The target is Fibronectin-binding protein from Rhodobacterales: MRALLLSACLLATPLIAQENLNHEGSVGIAGRYTVEGINPDRSAYNGTLEMTQDGDLYRIVWTIAGQRYTGQGRLEGRVLTINWDGDSTPVVYVVMPNGALHGTWSDGYALERLQPQR

The starting antibody Fv, numbered sequentially along each chain, is: VH: QVQLQESGAGLVKPSETLSLTCGVAGGSISSFSWSWIRQPPGKGLEWIGEIRPSRRTNYNPSLKSRVTISVDTSKSQFSLKLSSVTAADTAVYYCARVLELFFKARGFDYWGQGTLVTVSS VL: DIQMTQSPSILSASVGDRVTITCRASQSIYNFLAWYQQKPGKAPTLVIYDASNLQSGVPSRFSGTESGTEFTLTISSLQPDDFATYYCQQSYRGLSTFGQGTKLEIK

Predicted complex (target, then binder):
């Protein structure tokens, strides 16, 4: 029956599309994230991140090991470049289709992943 | 565990080039920044400079014109050259690894034992 | 250049005392401040990084605090092993400067 097939496809498609739209055109990357990262010595770290948007400027607060760090930067396409306080080398994130951010610091020898909190 | 050891000539004549090598064992040399620090006898510590994973260098402004720091990844070594030395360059020279954790200030978490270099005719 | 002024130059104290060593930066360095302990004839060892974080293996009697451009190393109950020279080090924007040192001596 054609009606049953069309109904199932329509219901599934909007949910997938909405999550993907938060990736590309989303001014909604502002919000809270969990942080998981790998230091240059390959030791793991975790924490949380709060991101706010003020016009074209994105402001970030990291909380790692009980300490807070702040930074700010701009999103160009899917690349968010953050200059955090006191560091001459930026943190660079790519906004992924699922809303996660994958990033690097320390000249590319350290990695970090941000997952949206719900 | 990371281990660092300085090597090189302990006696250098004035106007010549001081040359030291730091051997790195027990860890990757490529993914860290590395530093040289010196200490004149009976005096405090003086940072000489660092080399980053990108091989970009940062040098103490007072020494910058005379300092070269380089890395040889195939030998797991990094090196210091200090040109045109005088008696004021007599010091214990240390190599060190730069501690770098996300959102952290840089410090030196592994040090070599230090090697005395005397500048004397 | 950023200057680090460390005080006192010499500190005499007894086992069990609470001691405080201070470094002042000539400008803001955020938390890019480390503390080192050095015993005669030995390389320095990292005590505190990031102004207040204890390095692995450092006893909990050591602590670091910051207020503006002033940084403090505190030893809450001095032990015989703690008599040494202490240095602060700033590393803001990849250029490091050490304080001149504080020699902690037995009274």
């Amino acid at each position: 029956m054609r009606a049953l097939l069309l109904s199932a496809c329509l219901l599934a498609t909007p949910l997938i599309a909405q999550e993907n739209l938060n990736h590309e055109g989303s001014v909604g990357i502002a919000g809270r994230y969990t942080v998981e990262g790998i230091n240059p010595d390959r030791s793991a770290y975790n924490g949380t991140l709060e991101m706010t948007q003020d016009g074209d400027l994105y402001r970030i607060v990291w909380t790692i090991a009980g300490q807070r760090y702040t930074g700010q930067g701009r999103l160009e396409g899917r690349v968010l470049t953050i200059n955090w306080d006191g560091d001459s080398t930026p943190v660079v994130y790519v906004v992924m289709p699922n809303g996660a951010l994958h990033g690097t610091w320390s000249d590319g020898y350290a990695l970090e992943r941000l997952q949206p909190q719900r | 565990q990371v281990q660092l050891q300085e090597s090189g000539a302990g006696l250098v004549k004035p106007s010549e080039t001081l040359s030291l090598t730091c051997g790195v064992a027990g860890g990757s040399i490529s993914s860290f920044s590395w530093s040289w620090i010196r200490q004149p006898p009976g005096k405090g510590l003086e940072w000489i400079g660092e080399i980053r994973p990108s091989r970009r260098t940062n040098y103490n402004p007072s020494l910058k014109s005379r300092v070269t720091i380089s890395v040889d990844t195939s030998k797991s070594q990094f090196s210091l050259k200090l040109s045109s030395v005088t008696a004021a360059d007599t010091a214990v020279y240390y190599c060190a690894r730069v501690l770098e954790l996300f959102f952290k200030a840089r410090g030196f978490d592994y040090w070599g034992q230090g090697t005395l270099v005397t500048v004397s005719s | 250049d950023i200057q680090m002024t460390q005080s006192p130059s010499i500190l005499s104290a007894s086992v069990g005392d609470r001691v405080t060593i201070t470094c002042r930066a000539s400008q803001s360095i955020y938390n890019f401040l480390a503390w080192y302990q050095q015993k005669p004839g030995k390389a320095p060892t990292l005590v505190i990084y990031d102004a207040s974080n204890l390095q692995s293996g450092v006893p909990s009697r050591f602590s670091g605090t910051e207020s503006g451009t002033e940084f403090t190393l505190t030893i809450s109950s001095l032990q015989p092993d703690d008599f040494a020279t202490y240095y602060c080090q700033q590393s803001y924007r990849g250029l490091s400067t050490f304080g001149q040192g504080t020699k902690l001596e037995i009274k």

Every structure and outcome here is a model's prediction, untested by experiment.

Is predicted binding lower or higher after heavy F103M?

Neither; it is essentially the same, and the starting design remains the current lead. In CDR-H3, heavy F103 rests against target W62 and W84. Methionine keeps both contacts and also reaches target V91, W105 and E112, while contacts elsewhere are both gained and lost. A flexible hydrophobic side chain can apparently stand in for the ring.

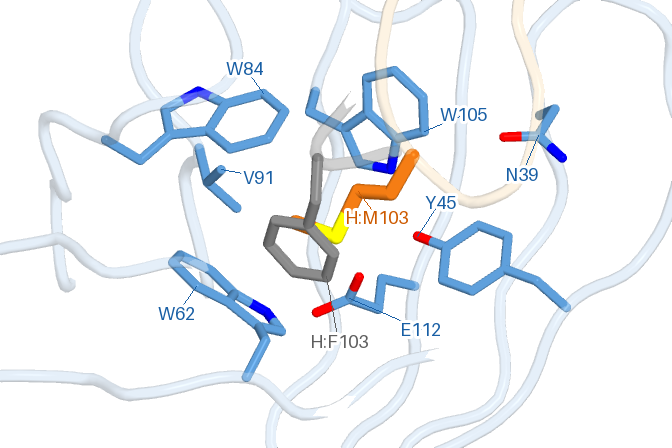
Heavy F103M is shown with the old side chain in gray, the new in orange, and target residues including W62, W84 and W105 in blue. In every panel, a dashed line is a polar contact in that particular model; the text counts only contacts that most of the models share.

Might the candidate with heavy F102L and light N53G be expected to bind more poorly?

Yes, poorer binding is expected, so neither swap is kept. Heavy F102 in CDR-H3 lies against target Y45 and I64 and makes a backbone hydrogen bond to target N39. Light N53 in CDR-L2 hydrogen-bonds to target Q67. Leucine may fill the space less well, and glycine has no side chain to offer, but the candidate cannot be placed reliably enough to tell.

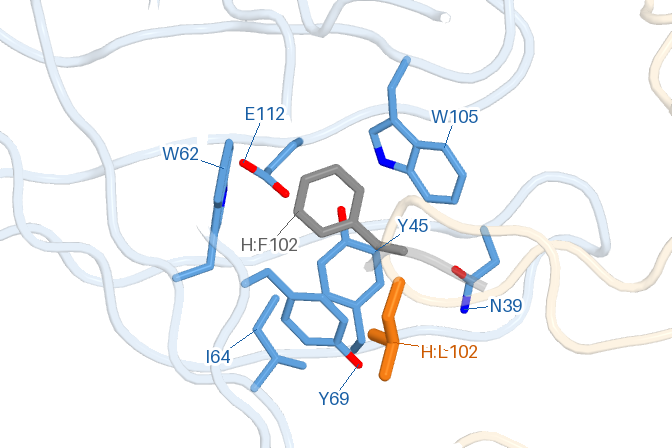
Heavy F102L is shown with target N39, Y45 and I64.

Could you check whether heavy F32K with heavy R106Y is predicted to bind better than the current lead?

No, it is predicted to be a far poorer binder and is dropped. Heavy F32 in CDR-H1 touches target P40 and D41, whereas heavy R106 in CDR-H3 has no lasting target contact. The new arrangement is uncertain. Lysine may suit the proline surface badly, or tyrosine may disturb the shape of CDR-H3.

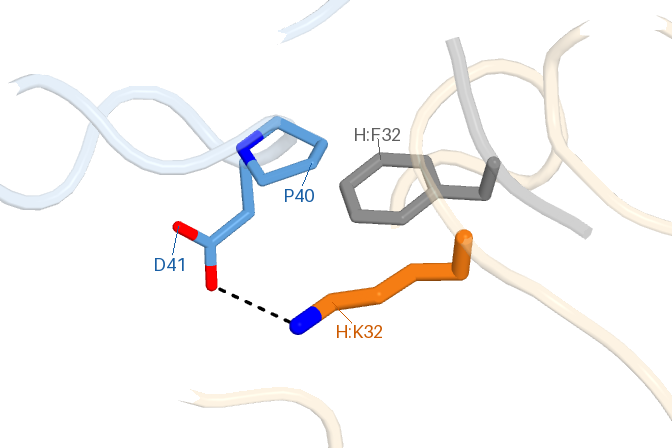
Heavy F32K appears beside target P40 and D41.

Going by predicted binding, would I regret ordering heavy S31T with heavy R52K?

Not really; predicted binding is about unchanged, and the current lead stays. In CDR-H1, threonine touches target Y109 just as serine does. In CDR-H2, heavy R52 hydrogen-bonds to target T89 and forms a salt bridge with target D107. Lysine pairs with target D87 instead, while heavy R56 takes over the bridge to D107, which may balance the exchange.

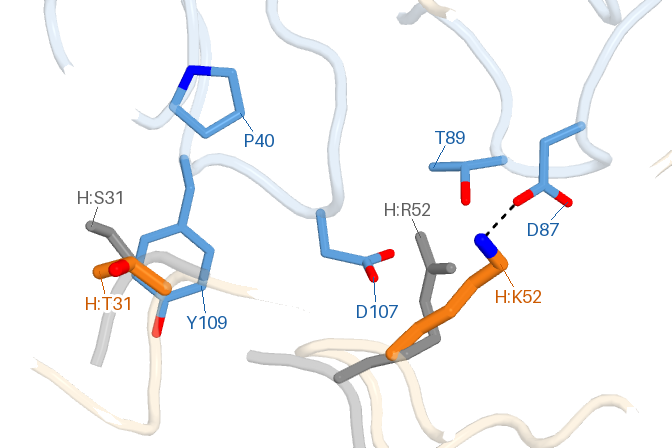
Heavy R52K and S31T are drawn with target D87, T89, D107 and Y109.

Is modelled binding lower or higher after heavy R52H and heavy R97S?

Higher, and both swaps enter the current lead. Histidine trades arginine's bonds for a hydrogen bond to target S106 and close contact with target D107 and Y109, while heavy R56 supplies the salt bridge to D107. Heavy R97 in CDR-H3 only grazes target D41, and serine makes no consistent contact. Heavy S31 and F32 lose their contacts too. A compact polar ring plausibly suits this patch, but either swap could account for the gain.

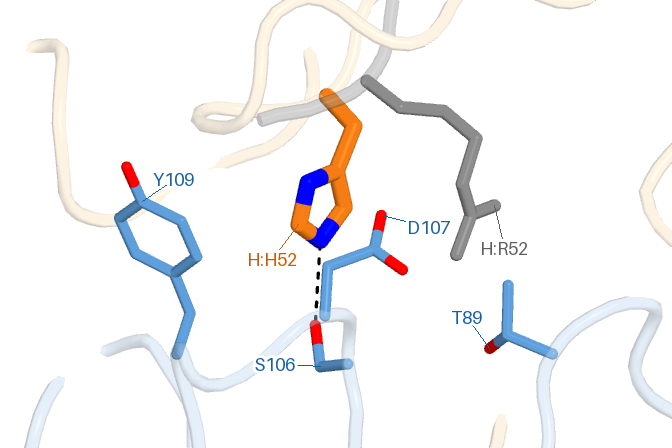
Heavy R52H is shown among target T89, S106, D107 and Y109.

Might light N31I be expected to weaken binding?

No; predicted binding is similar, and the swap is not adopted. Light N31 in CDR-L1 just brushes target Q67, and isoleucine makes only glancing contact with target Q67 and Y69. The position seems too peripheral for this change in polarity to matter.

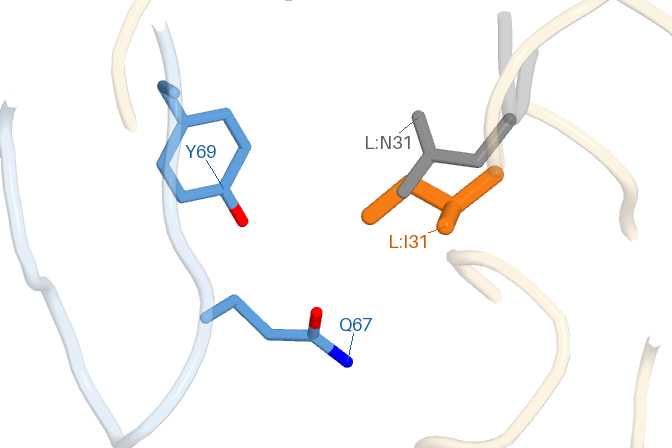
Light N31I appears near target Q67 and Y69.

Could you help me decide whether heavy S54T with light N53L makes a better predicted binder?

No, it makes a poorer one in the model, so the current lead stands. Heavy S54 in CDR-H2 hydrogen-bonds to target D107 and nestles against it and target Y109. Light N53 now scarcely meets target Q67. Threonine retains a hydroxyl, but its extra methyl may crowd the site. With two swaps and no dependable structure, that remains an inference.

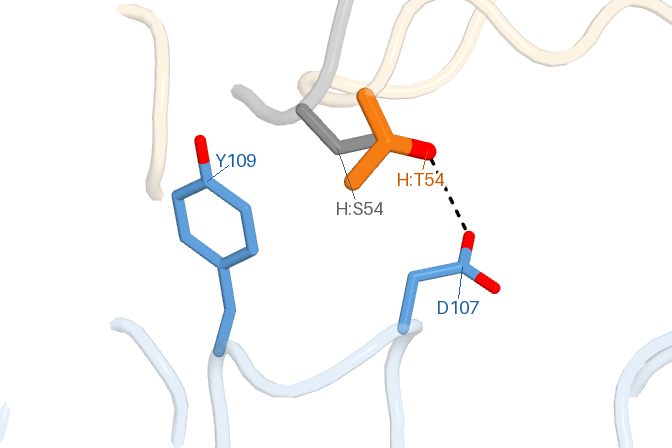
Heavy S54T is drawn beside target D107 and Y109.

Are heavy S54V and heavy R56S swaps I'd regret ordering together?

Probably; predicted binding gets far worse, and both are discarded. These CDR-H2 residues share target D107: heavy S54 gives it a hydrogen bond, and heavy R56 forms a salt bridge with it while touching target T89. The candidate's placement is unclear, but valine lacks the hydroxyl and serine lacks the charge, so both bonds are probably lost.

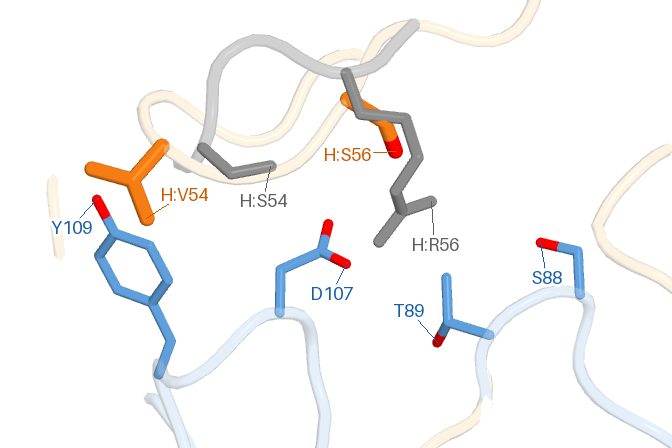
Heavy S54V and R56S are laid onto the earlier design's pose beside target T89, D107 and Y109.

Does computed binding fall or rise with heavy F32Y and light Y30L?

It rises, and this candidate becomes the current lead. Neither ring at heavy position 32 holds a steady contact with the target. In CDR-L1, light Y30 touches and hydrogen-bonds to target D85, whereas leucine only touches it. A backbone hydrogen bond between light R93 and target G86 also disappears. The contacts do not explain the gain, and neither swap can be credited alone.

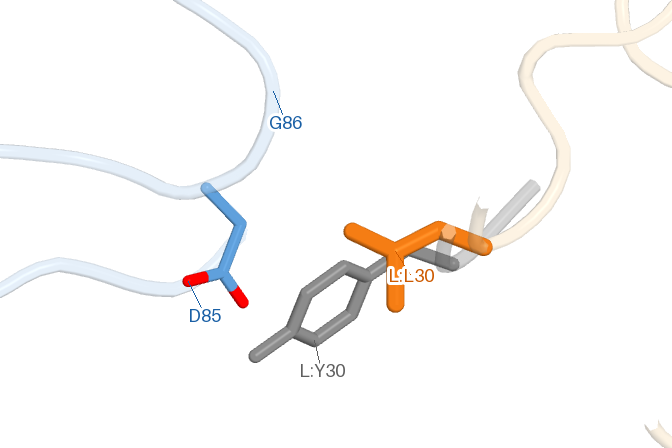
Light Y30L is shown with target D85 and G86.

Should we expect poorer binding from heavy H52G with heavy F103D?

Yes, far poorer binding is expected, and the current lead is retained. Glycine removes the ring that meets target S106, D107 and Y109. Heavy F103 now sits among target W62, W84, V91, W105 and E112, so aspartate would bring a negative charge into a largely hydrophobic site beside another acid. Either could be costly, though no trustworthy pose emerges.

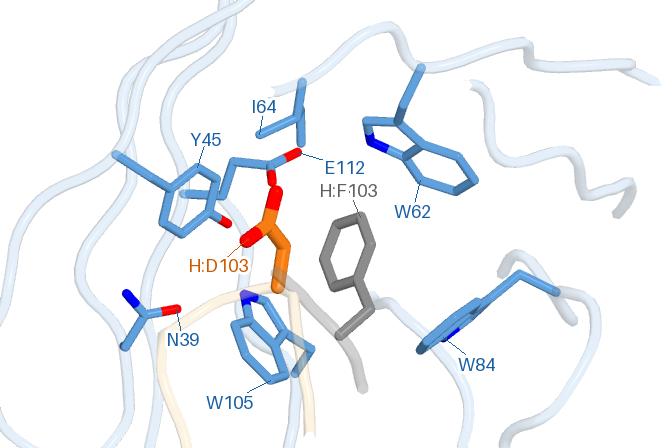
Heavy F103D is laid onto the earlier design's pose among target W62, W84, W105 and E112.

Would you check whether heavy S54Y with light F32Y beats the current lead in predicted binding?

No, it is predicted to bind much more poorly and is set aside. Heavy S54 still hydrogen-bonds to target D107, and light F32 in CDR-L1 lies against target G86. The new contacts cannot be assigned with confidence. Tyrosine may be too bulky for serine's place, although the added hydroxyl on the light chain could also interfere.

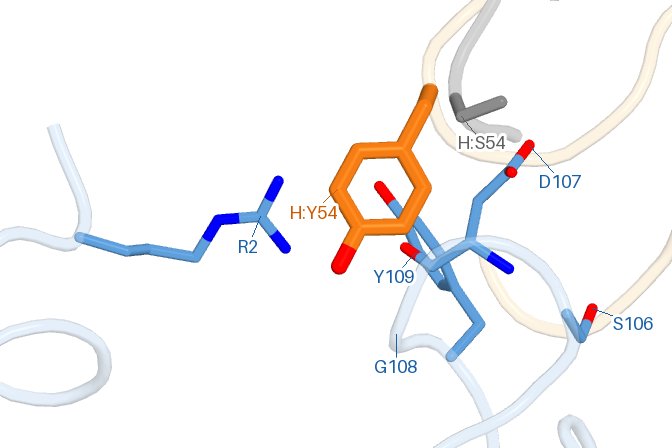
Heavy S54Y is laid onto the earlier design's pose near target S106, D107 and Y109.

Would I regret ordering heavy P53I with heavy S54V?

Probably; modelled binding gets far worse, so neither is carried forward. Heavy P53 in CDR-H2 leans on target Y109, next to the bond between heavy S54 and target D107. The model settles on no clear complex. Losing proline may loosen the loop, and valine cannot make serine's side-chain hydrogen bond.

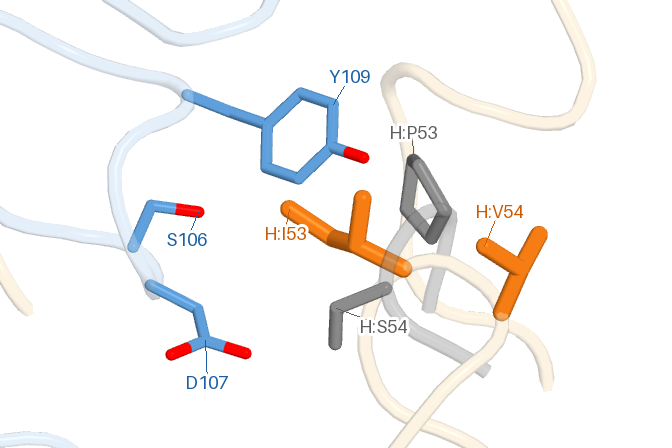
Heavy P53I and S54V appear with target S106, D107 and Y109.

Is predicted binding lower or higher after heavy E100N and heavy F102G?

Far lower, leaving the current lead in place. Heavy E100 in CDR-H3 touches target P40 and W105 and hydrogen-bonds to target S106, though it lies near the like charge of target D87. Asparagine would remove that repulsion, but glycine strips away the ring contacting target Y45 and I64 and may make the loop floppier. Without a reliable structure, the balance between the swaps is unknown.

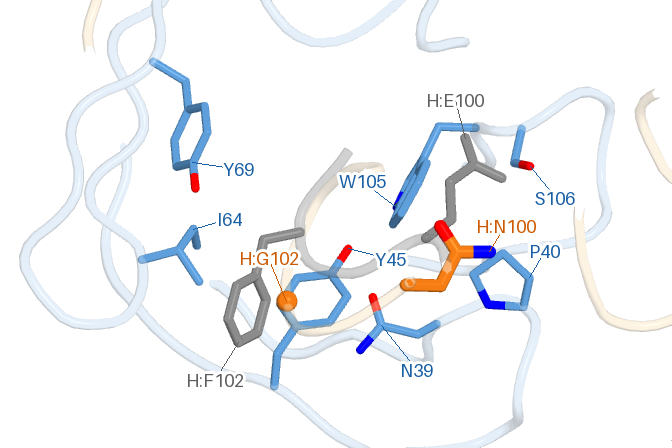
Heavy E100N and F102G are drawn with target P40, Y45, I64, W105 and S106.

Might heavy K104I with light N53T be expected to bind more poorly?

Yes, much poorer binding is expected, and the pair is rejected. Heavy K104 in CDR-H3 lies along target Y69 and W84, while light N53 only skims target Q67. A long, positively charged lysine may suit those aromatic rings better than branched isoleucine does. The new geometry is unresolved, however, and the light swap may contribute.

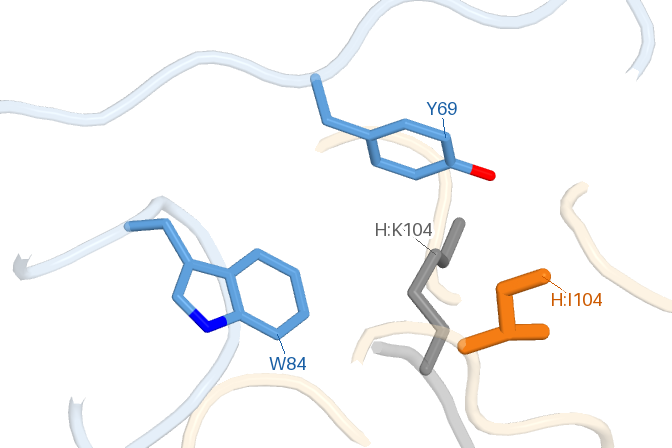
Heavy K104I is laid onto the earlier design's pose beside target Y69 and W84.

Could you check whether the heavy F102R candidate is a better predicted binder than the current lead?

Yes, it is predicted to be far better, and the swap is kept. Arginine preserves the backbone hydrogen bond to target N39 and the contact with Y45. It gives up target I64 but reaches W105 and forms salt bridges with D87 and E112. Heavy F103 picks up target I64, light L30 meets target W84, and heavy E100 no longer sits close to target D87. Arginine's flat, charged tip apparently satisfies both the aromatic and the acidic residues here.

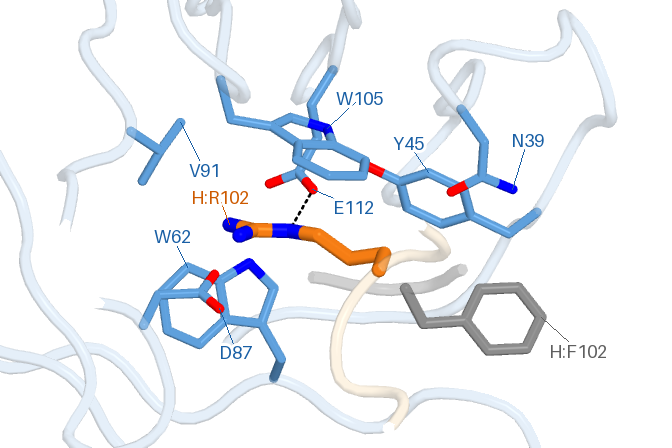
Heavy F102R is shown among target N39, Y45, D87, W105 and E112.

The best design overall carries heavy F32Y, R52H, R97S and F102R with light Y30L, and is predicted to bind far better than the start: VH: QVQLQESGAGLVKPSETLSLTCGVAGGSISSYSWSWIRQPPGKGLEWIGEIHPSRRTNYNPSLKSRVTISVDTSKSQFSLKLSSVTAADTAVYYCASVLELRFKARGFDYWGQGTLVTVSS VL: DIQMTQSPSILSASVGDRVTITCRASQSILNFLAWYQQKPGKAPTLVIYDASNLQSGVPSRFSGTESGTEFTLTISSLQPDDFATYYCQQSYRGLSTFGQGTKLEIK

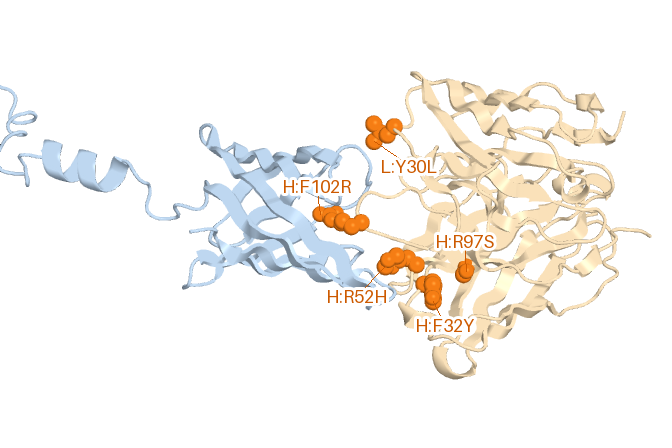
The whole final complex shows the target in pale blue and the binder in pale orange, with side chains that differ from the start as orange spheres.

The predictions favor a CDR-H3 that matches the target's mixture of aromatic and acidic residues. The clearest preference is for arginine at heavy 102, reaching target D87 and E112. Heavy 103 suits a large hydrophobic side chain against target W62 and W84, with methionine matching phenylalanine in the starting design. Heavy E100 and K104 appear worth retaining.

Around target S106, D107 and Y109, the favored CDR-H2 has histidine at heavy 52, proline at 53, a small hydrogen-bonding serine at 54 and a positive arginine at 56. Light L30 and F32 provide hydrophobic contact with target W84, while light Y92 and R93 hydrogen-bond to the backbone of target D85.

The predictions argue against enlarging heavy S54, shrinking heavy 102, putting glycine at heavy 52 or an acid at heavy 103, and removing the charge at heavy 56 or 104. Each of these warnings comes from paired swaps, so it is less certain than the preference for arginine at heavy 102.